# Designing a minibinder for YceD

The target is the large ribosomal RNA subunit accumulation protein YceD from Gammaproteobacteria.

Target sequence: MFSGQLPPYLEPRKFADQERVIEGEARVGDLPRLREYRESQDQPVRVSLAFGRDEDGHRCVRGQVETTLVLICQRCLEPVHQRILANVDLTMVWSEEQAKALPAHLDPLLVTEERLPLADVLEEELLLAMPLVALHDQCPNPLPDTRDDGEDGEGRDKDNPDNPFAVLAQLKGRRK

Starting binder: PSEEELAELKKELKRVAKAMLREFRKKYGSDELSPEEEEALYPYRIALREADSPEEMRRKIREFREYKEEWVRENQ

Predicted complex (target, then binder):
Amino acid sequence: MFSGQLPPYLEPRKFADQERVIEGEARVGDLPRLREYRESQDQPVRVSLAFGRDEDGHRCVRGQVETTLVLICQRCLEPVHQRILANVDLTMVWSEEQAKALPAHLDPLLVTEERLPLADVLEEELLLAMPLVALHDQCPNPLPDTRDDGEDGEGRDKDNPDNPFAVLAQLKGRRK
Amino acid sequence: PSEEELAELKKELKRVAKAMLREFRKKYGSDELSPEEEEALYPYRIALREADSPEEMRRKIREFREYKEEWVRENQ
């Protein structure tokens, strides 16, 4: 629940016209799409978003969303506290047609209703800012050096048979 | 130069990924992360990590668009 400083719903057009700034904290547990990060549910999500217009007159929202997630370090397989910083720079559009027509360097925020859940924006920006691989700077329990004992073998979980790009390439039948 | 072009292409990849996520939400709803959204986020993150030139990033963007177009066609 976004108690105190953050509105649970945005009114993007109105907020942009008012040049509104929203600042505050949520919890990862307030974001349904981040439920799977069970060890992270109490982590704060810091939000700073400024609504307004860009140099070309487009209504936009800009700022930052930051949290820390407890992920698994892919070097040592122990928990790591991974900082996630999403730089928000979204341009409001009012239809799918406008979203498709938006110049390629601009990132659309599709606004089809008067109100938009704040959680939807936070979740999407955080999910897109997450790294593929989380690593400690210095692992607390390093795995054994595989160079001496495992030169014929590689690291452990190398293959991922559920890779969508691999499946998609197979369905197309040919590779370039 | 090529670093700046690559950064701009990463913005384009993000835009394509978001368009795909919107298609999934139209079909499956928006209350929780769907398996299809997870499937799209994984190759998106791989592309960001592995594409180290503008040409390779353009290829990844094209592949992602083709995947989205095929998925939409099959689920319309």
């Amino acid at each position: 629940m976004f108690s105190g400083q953050l509105p649970p719903y945005l009114e993007p057009r109105k907020f942009a016209d008012q040049e509104r700034v929203i600042e505050g904290e949520a919890r990862v547990g307030d974001l349904p799409r981040l439920r799977e990060y069970r060890e992270s549910q109490d982590q704060p999500v810091r939000v700073s978003l400024a609504f307004g217009r860009d140099e070309d007159g487009h209504r936009c929202v800009r700022g930052q969303v930051e949290t820390t997630l407890v992920l698994i370090c892919q070097r040592c397989l122990e928990p790591v506290h991974q900082r996630i910083l999403a730089n928000v720079d979204l341009t409001m559009v009012w239809s799918e047609e406008q979203a498709k027509a938006l110049p390629a360097h601009l990132d659309p925020l599709l606004v089809t209703e008067e109100r938009l859940p704040l959680a939807d924006v936070l979740e999407e920006e955080l999910l897109l800012a997450m790294p593929l691989v989380a690593l400690h700077d210095q692992c607390p329990n390093p795995l054994p050096d595989t160079r001496d004992d495992g030169e014929d073998g590689e690291g452990r979980d190398k293959d991922n048979p559920d890779n969508p790009f691999a499946v998609l390439a197979q369905l197309k039948g040919r590779r370039k | 130069p090529s670093e700046e072009e690559l950064a701009e292409l990463k913005k384009e990849l993000k835009r394509v990924a978001k368009a795909m996520l919107r298609e999934f939400r139209k079909k499956y709803g928006s209350d929780e992360l769907s398996p299809e959204e997870e499937e799209a986020l994984y190759p998106y993150r791989i592309a960001l990590r592995e594409a180290d030139s503008p040409e390779e990033m353009r290829r990844k963007i094209r592949e992602f668009r083709e995947y989205k177009e095929e998925w939409v066609r099959e689920n319309q």

All structures and binding changes here are computational predictions, not measurements.

## The two contact helices and their connecting loop

What does tryptophan in place of Arg45 do in the binder's second helix?

Prediction: The modelled interaction gets much weaker. Arg45 hydrogen-bonds to the backbone of target Leu127 and rests against Met130 and Leu132. With tryptophan, no reliable binding arrangement emerges, so contacts cannot explain the loss.

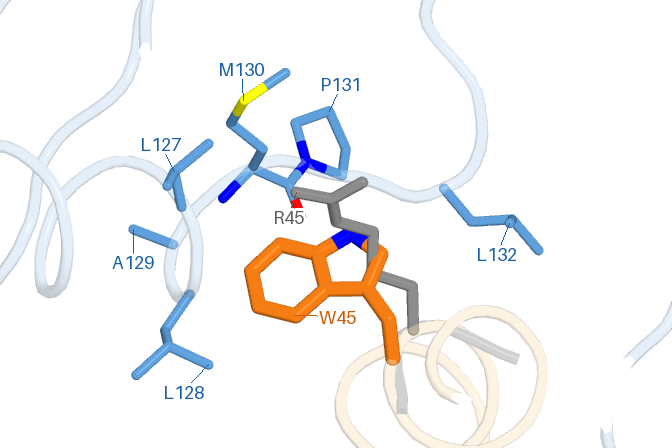
Tryptophan (orange) in place of Arg45 (gray), overlaid on the earlier pose beside target Leu127, Met130 and Leu132 (blue). Throughout, dashed lines are the polar contacts of just the one model drawn; only those that persist from model to model count as bonds in the text.

What about aspartate in place of the binder's loop residue Glu32, phenylalanine in place of Tyr44 in helix 2, and glutamine in place of Glu70 in helix 3?

Prediction: Together they weaken the modelled interaction. Asp32 gains a salt bridge to target Arg35, Phe44 still meets target Leu128, and Gln70 gives up a marginal contact. Elsewhere, binder Arg15 and Lys18 lose some contact with target Leu106 and Asp107, which may outweigh the new bridge.

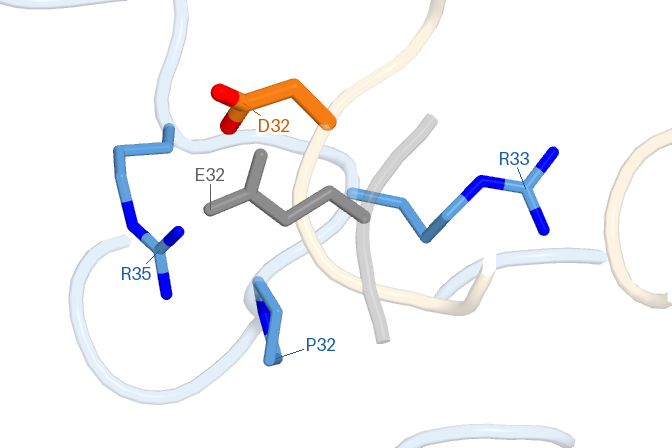
Aspartate in place of Glu32, with target Pro32, Arg33 and Arg35.

How does the binder fare with histidine in place of Arg45, serine in place of nearby Arg49, and aspartate in place of Glu70?

Prediction: The modelled interaction stays about the same, and the mutations are not kept. His45 preserves arginine's contacts, adding packing against target Leu128 and a hydrogen bond to the Met130 backbone. Ser49 still touches target Leu132, while Asp70 has no lasting partner. Extra contacts need not mean improvement.

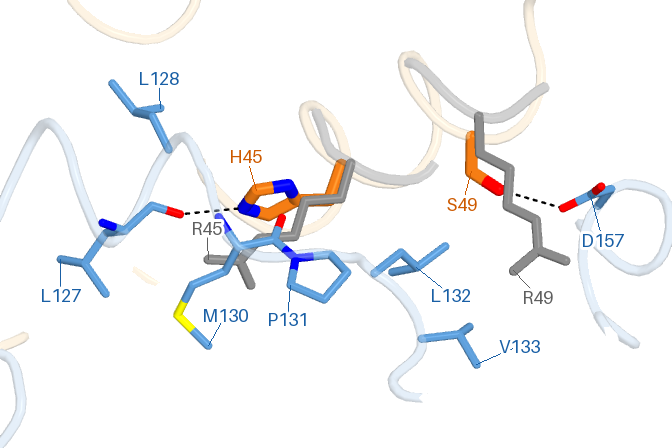
Histidine in place of Arg45 and serine in place of Arg49, with target Leu127, Met130 and Leu132.

What follows from phenylalanine in place of Arg15, in the binder's first helix?

Prediction: A far weaker modelled interaction. Arg15 hydrogen-bonds to the target backbone at Ala99, Leu102, Pro103 and Leu106. Phenylalanine lies against target Ala99 and Pro108, but its ring cannot donate those bonds, a likely cause of the decline. The binder also shifts, gaining some contacts while its Lys18 and Arg22 lose others.

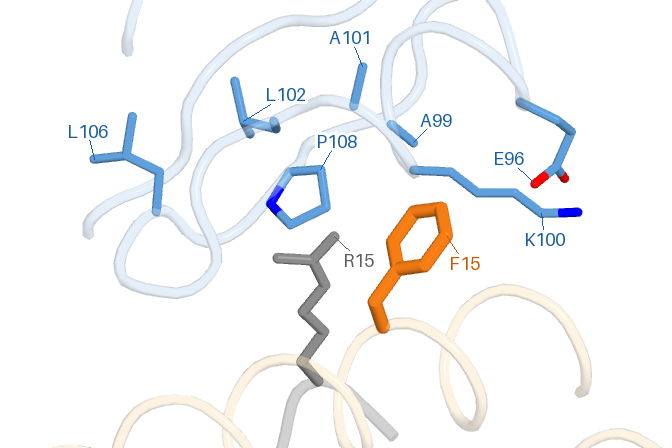
Phenylalanine in place of Arg15, with target Ala99, Leu102, Leu106 and Pro108.

Further along that helix, what does tyrosine in place of Arg22 do?

Prediction: The modelled interaction weakens sharply. Arg22 forms a salt bridge with target Glu96 and leans on Leu110, whereas this candidate cannot be placed with confidence. Losing the positive charge opposite the glutamate is a plausible reason.

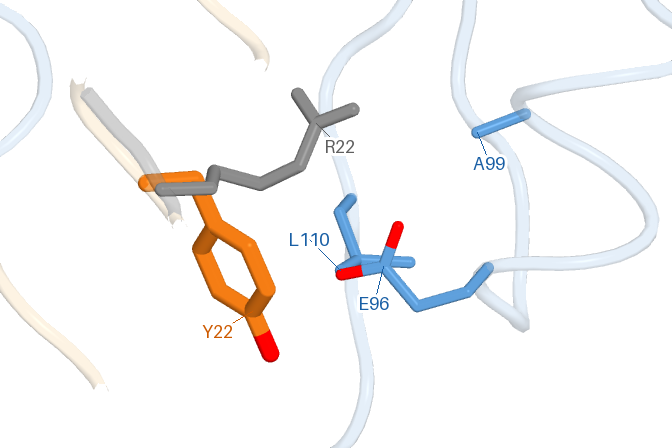
Tyrosine in place of Arg22, overlaid on the earlier pose beside target Glu96 and Leu110.

How does glutamine in place of binder Arg45 compare?

Prediction: It leaves the modelled interaction much weaker, so the starting binder remains the best design so far. No dependable structure shows what becomes of the contacts with target Leu127, Met130 and Leu132. Glutamine can donate hydrogen bonds, so that ability alone seems insufficient.

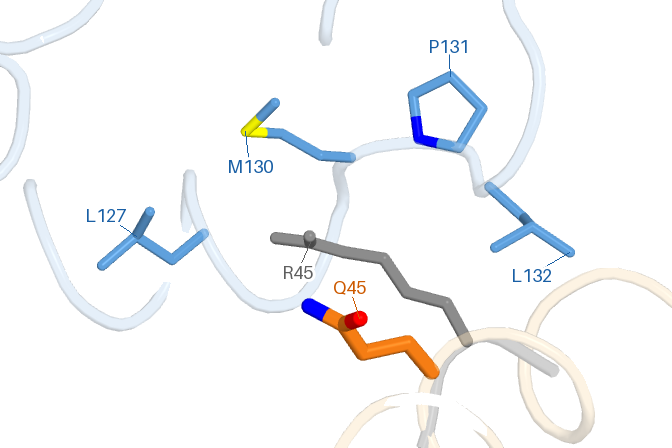
Glutamine in place of Arg45, overlaid on the earlier pose beside target Leu127, Met130 and Leu132.

What happens with arginine in place of both Ile46 and Leu48 in the binder's second helix?

Prediction: The modelled interaction gets stronger, and both mutations carry forward. Arg46 keeps isoleucine's contact with target Leu132, though near the like-charged Arg156. Where Leu48 has no steady partner, Arg48 hydrogen-bonds to the backbone of target Leu128 and Met130. A long donor reaching backbone oxygens probably helps, but neither mutation is tested alone.

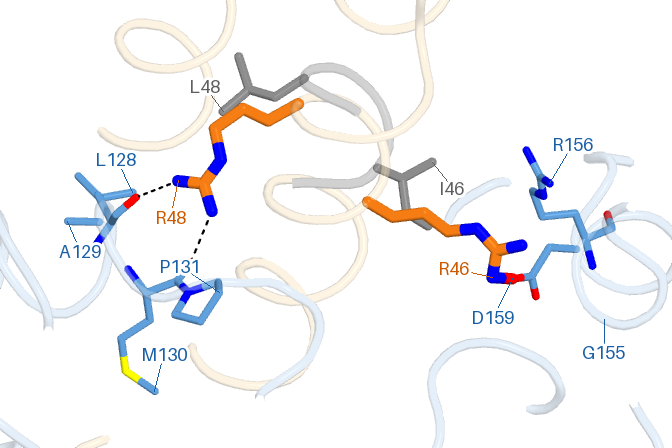
Arginine in place of Ile46 and Leu48, with target Leu128, Met130 and Arg156.

## Charged side chains across the binding face

What comes of arginine in place of Lys14 in binder helix 1, with asparagine in place of Glu37 in helix 2?

Prediction: The modelled interaction is weaker than in the best design so far. Arg14 retains lysine's salt bridges to target Asp107 and Glu125, but neutral Asn37 loses the bridge to target Arg33. The binder shifts, and its Lys18 no longer pairs with target Glu125. Either mutation could be responsible.

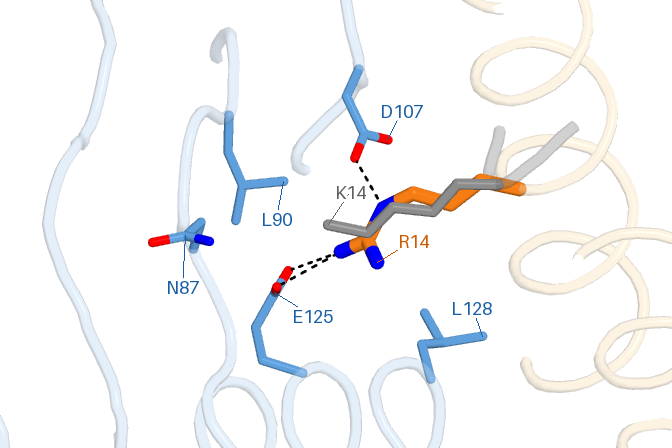
Arginine in place of Lys14, with target Asp107, Glu125 and Leu128.

What if the binder has phenylalanine in place of Arg15 and, in helix 3, tryptophan in place of Tyr67?

Prediction: This greatly weakens the modelled interaction. Tyr67 touches target Phe165 beforehand, but the candidate's placement is too uncertain to assign new contacts. Removing Arg15's backbone hydrogen bonds may be explanation enough, given phenylalanine's earlier effect alone.

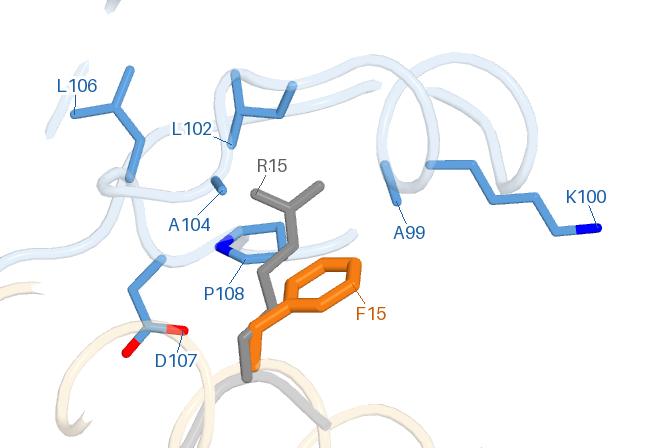
Phenylalanine in place of Arg15, overlaid on the earlier pose beside target Ala99, Leu102 and Leu106.

With binder Arg46 and Arg48 present, what does tryptophan in place of Arg45 do?

Prediction: The modelled interaction is essentially unchanged, and Arg45 stays. Tryptophan, whose ring NH is a donor, keeps the bond to target Leu127 and the packing against Met130 and Leu132. The same mutation is very costly in the starting binder; perhaps Arg48 now steadies the helix enough to accommodate it.

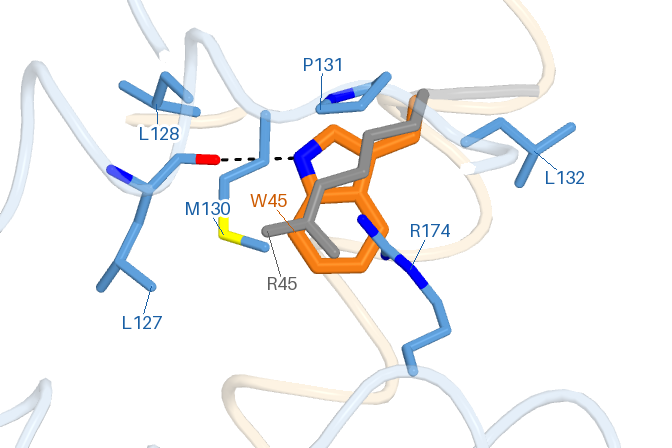
Tryptophan in place of Arg45, with target Leu127, Met130 and Leu132.

## The rim and the centre

What is the effect of valine in place of Ala40 in binder helix 2?

Prediction: The modelled interaction strengthens, and valine is kept. Neither side chain touches the target consistently. A backbone hydrogen bond appears between binder Asp31 and target Arg33, but the contacts offer no direct explanation.

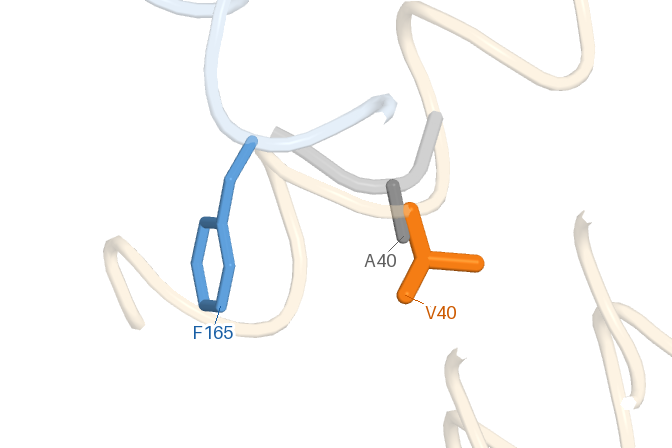
Valine in place of Ala40, with target Phe165.

What about asparagine in place of Lys18 in binder helix 1, plus proline in place of Glu50 in helix 2?

Prediction: The modelled interaction becomes far weaker, with no trustworthy placement. Lys18 forms a salt bridge to target Asp107, bonds to the Pro108 backbone and lies against Glu124 and Leu128. Short, neutral asparagine is unlikely to do all this. Proline removes a negative charge near target Asp157 but may disrupt the helix, so both mutations are suspect.

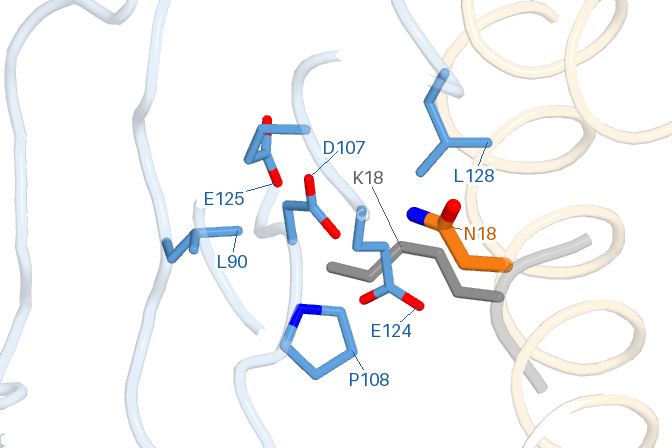
Asparagine in place of Lys18, overlaid on the earlier pose beside target Asp107, Pro108 and Leu128.

How does the binder respond to leucine in place of Glu8 in helix 1, proline in place of Gly29 in the loop, and glutamate in place of Pro43 in helix 2?

Prediction: A stronger modelled interaction makes this the best design so far. Glu8 only grazes target His105, whereas leucine nestles against both Ala104 and His105. Position 29 still has no steady contact, and position 43 loses its contact with target Pro164. Added packing, a stiffer loop or a more regular helix might each contribute.

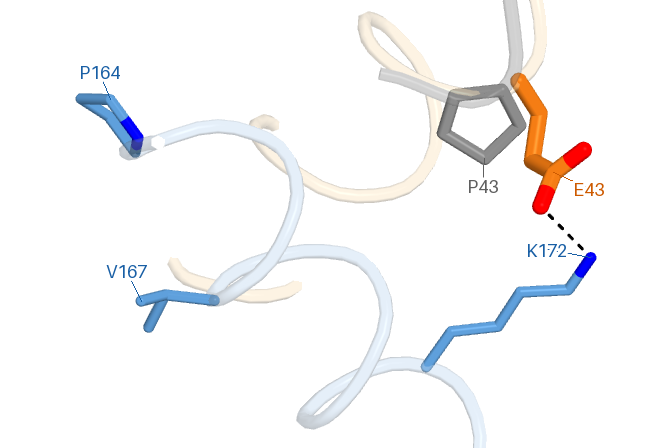
Glutamate in place of Pro43, with target Pro164, Val167 and Lys172.

What does tryptophan in place of binder Glu36, early in helix 2, do?

Prediction: The modelled interaction holds roughly level, and glutamate stays. It rests against target Arg175, while tryptophan merely brushes target Leu168 and Lys172. The large ring apparently finds little surface to cover.

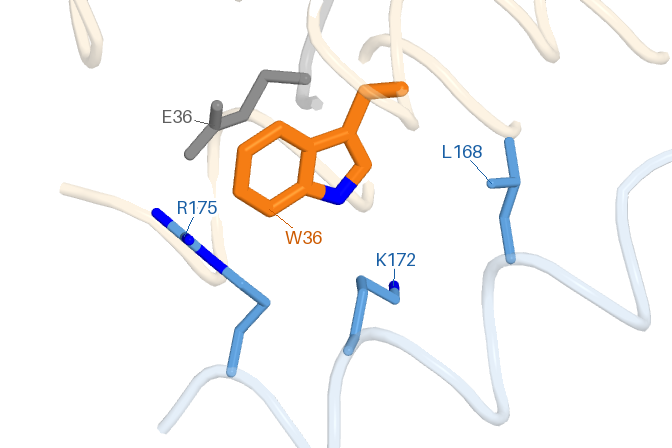
Tryptophan in place of binder Glu36, with target Leu168, Lys172 and Arg175.

What results from glutamate in place of binder Lys18, with tryptophan in place of both Arg45 and Arg48?

Prediction: The modelled interaction gets much weaker, and the binder sits differently. Glu18 now touches target Leu132, Trp45 meets target Val133 and Leu135, and Trp48 meets target Gln82 and Pro131. All three lose their hydrogen bonds to the target backbone. Reversing the charge opposite target Asp107 plausibly contributes, but the effects cannot be separated.

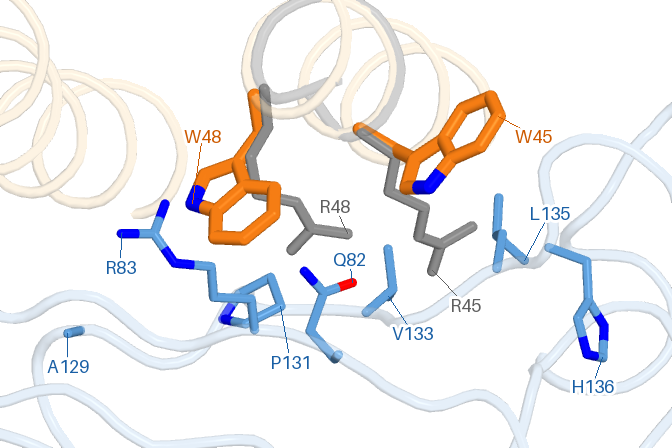
Tryptophan in place of Arg45 and Arg48, with the old binder overlaid on the new pose beside target Gln82, Pro131, Val133 and Leu135.

## The whole interface

The best design overall carries Leu8, Pro29, Val40, Glu43, Arg46 and Arg48, and its modelled interaction is far stronger than the starting binder's.

Final binder: PSEEELALLKKELKRVAKAMLREFRKKYPSDELSPEEEEVLYEYRRARREADSPEEMRRKIREFREYKEEWVRENQ

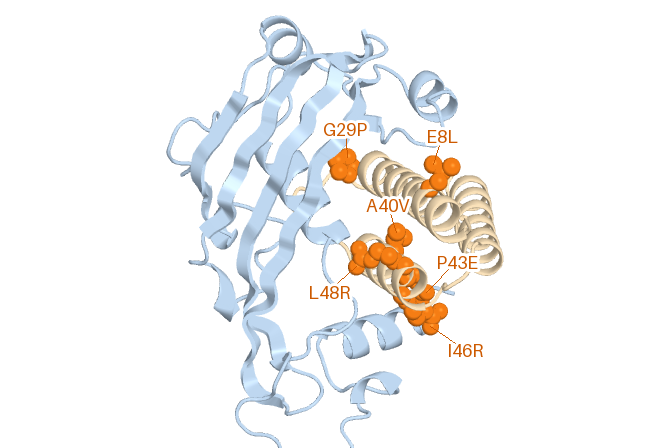
The final complex, with the target pale blue, the binder pale orange and the mutated side chains as orange spheres.

On binder helix 1, the predictions favor long, positive side chains: Arg15 for the target backbone between Ala99 and Leu106, Lys14 and Lys18 for the acidic patch around target Asp107, and Arg22 for target Glu96. On helix 2, they favor hydrogen-bond donors at positions 45 and 48, facing the backbone of target Leu127, Leu128 and Met130, along with packing against Leu132. Arginine suits both positions; histidine and tryptophan are tolerated at 45 only alongside other mutations, and glutamine alone fares poorly.

At the rim, the favored combination includes nonpolar Leu8 beside target His105, acidic Glu37 opposite target Arg33, and Val40, whose role is unexplained. The predictions argue against phenylalanine at binder position 15 and tyrosine at 22. Less certainly, because the mutations come in groups, they also discourage removing the charge of binder Lys18 or Glu37, or putting proline at position 50.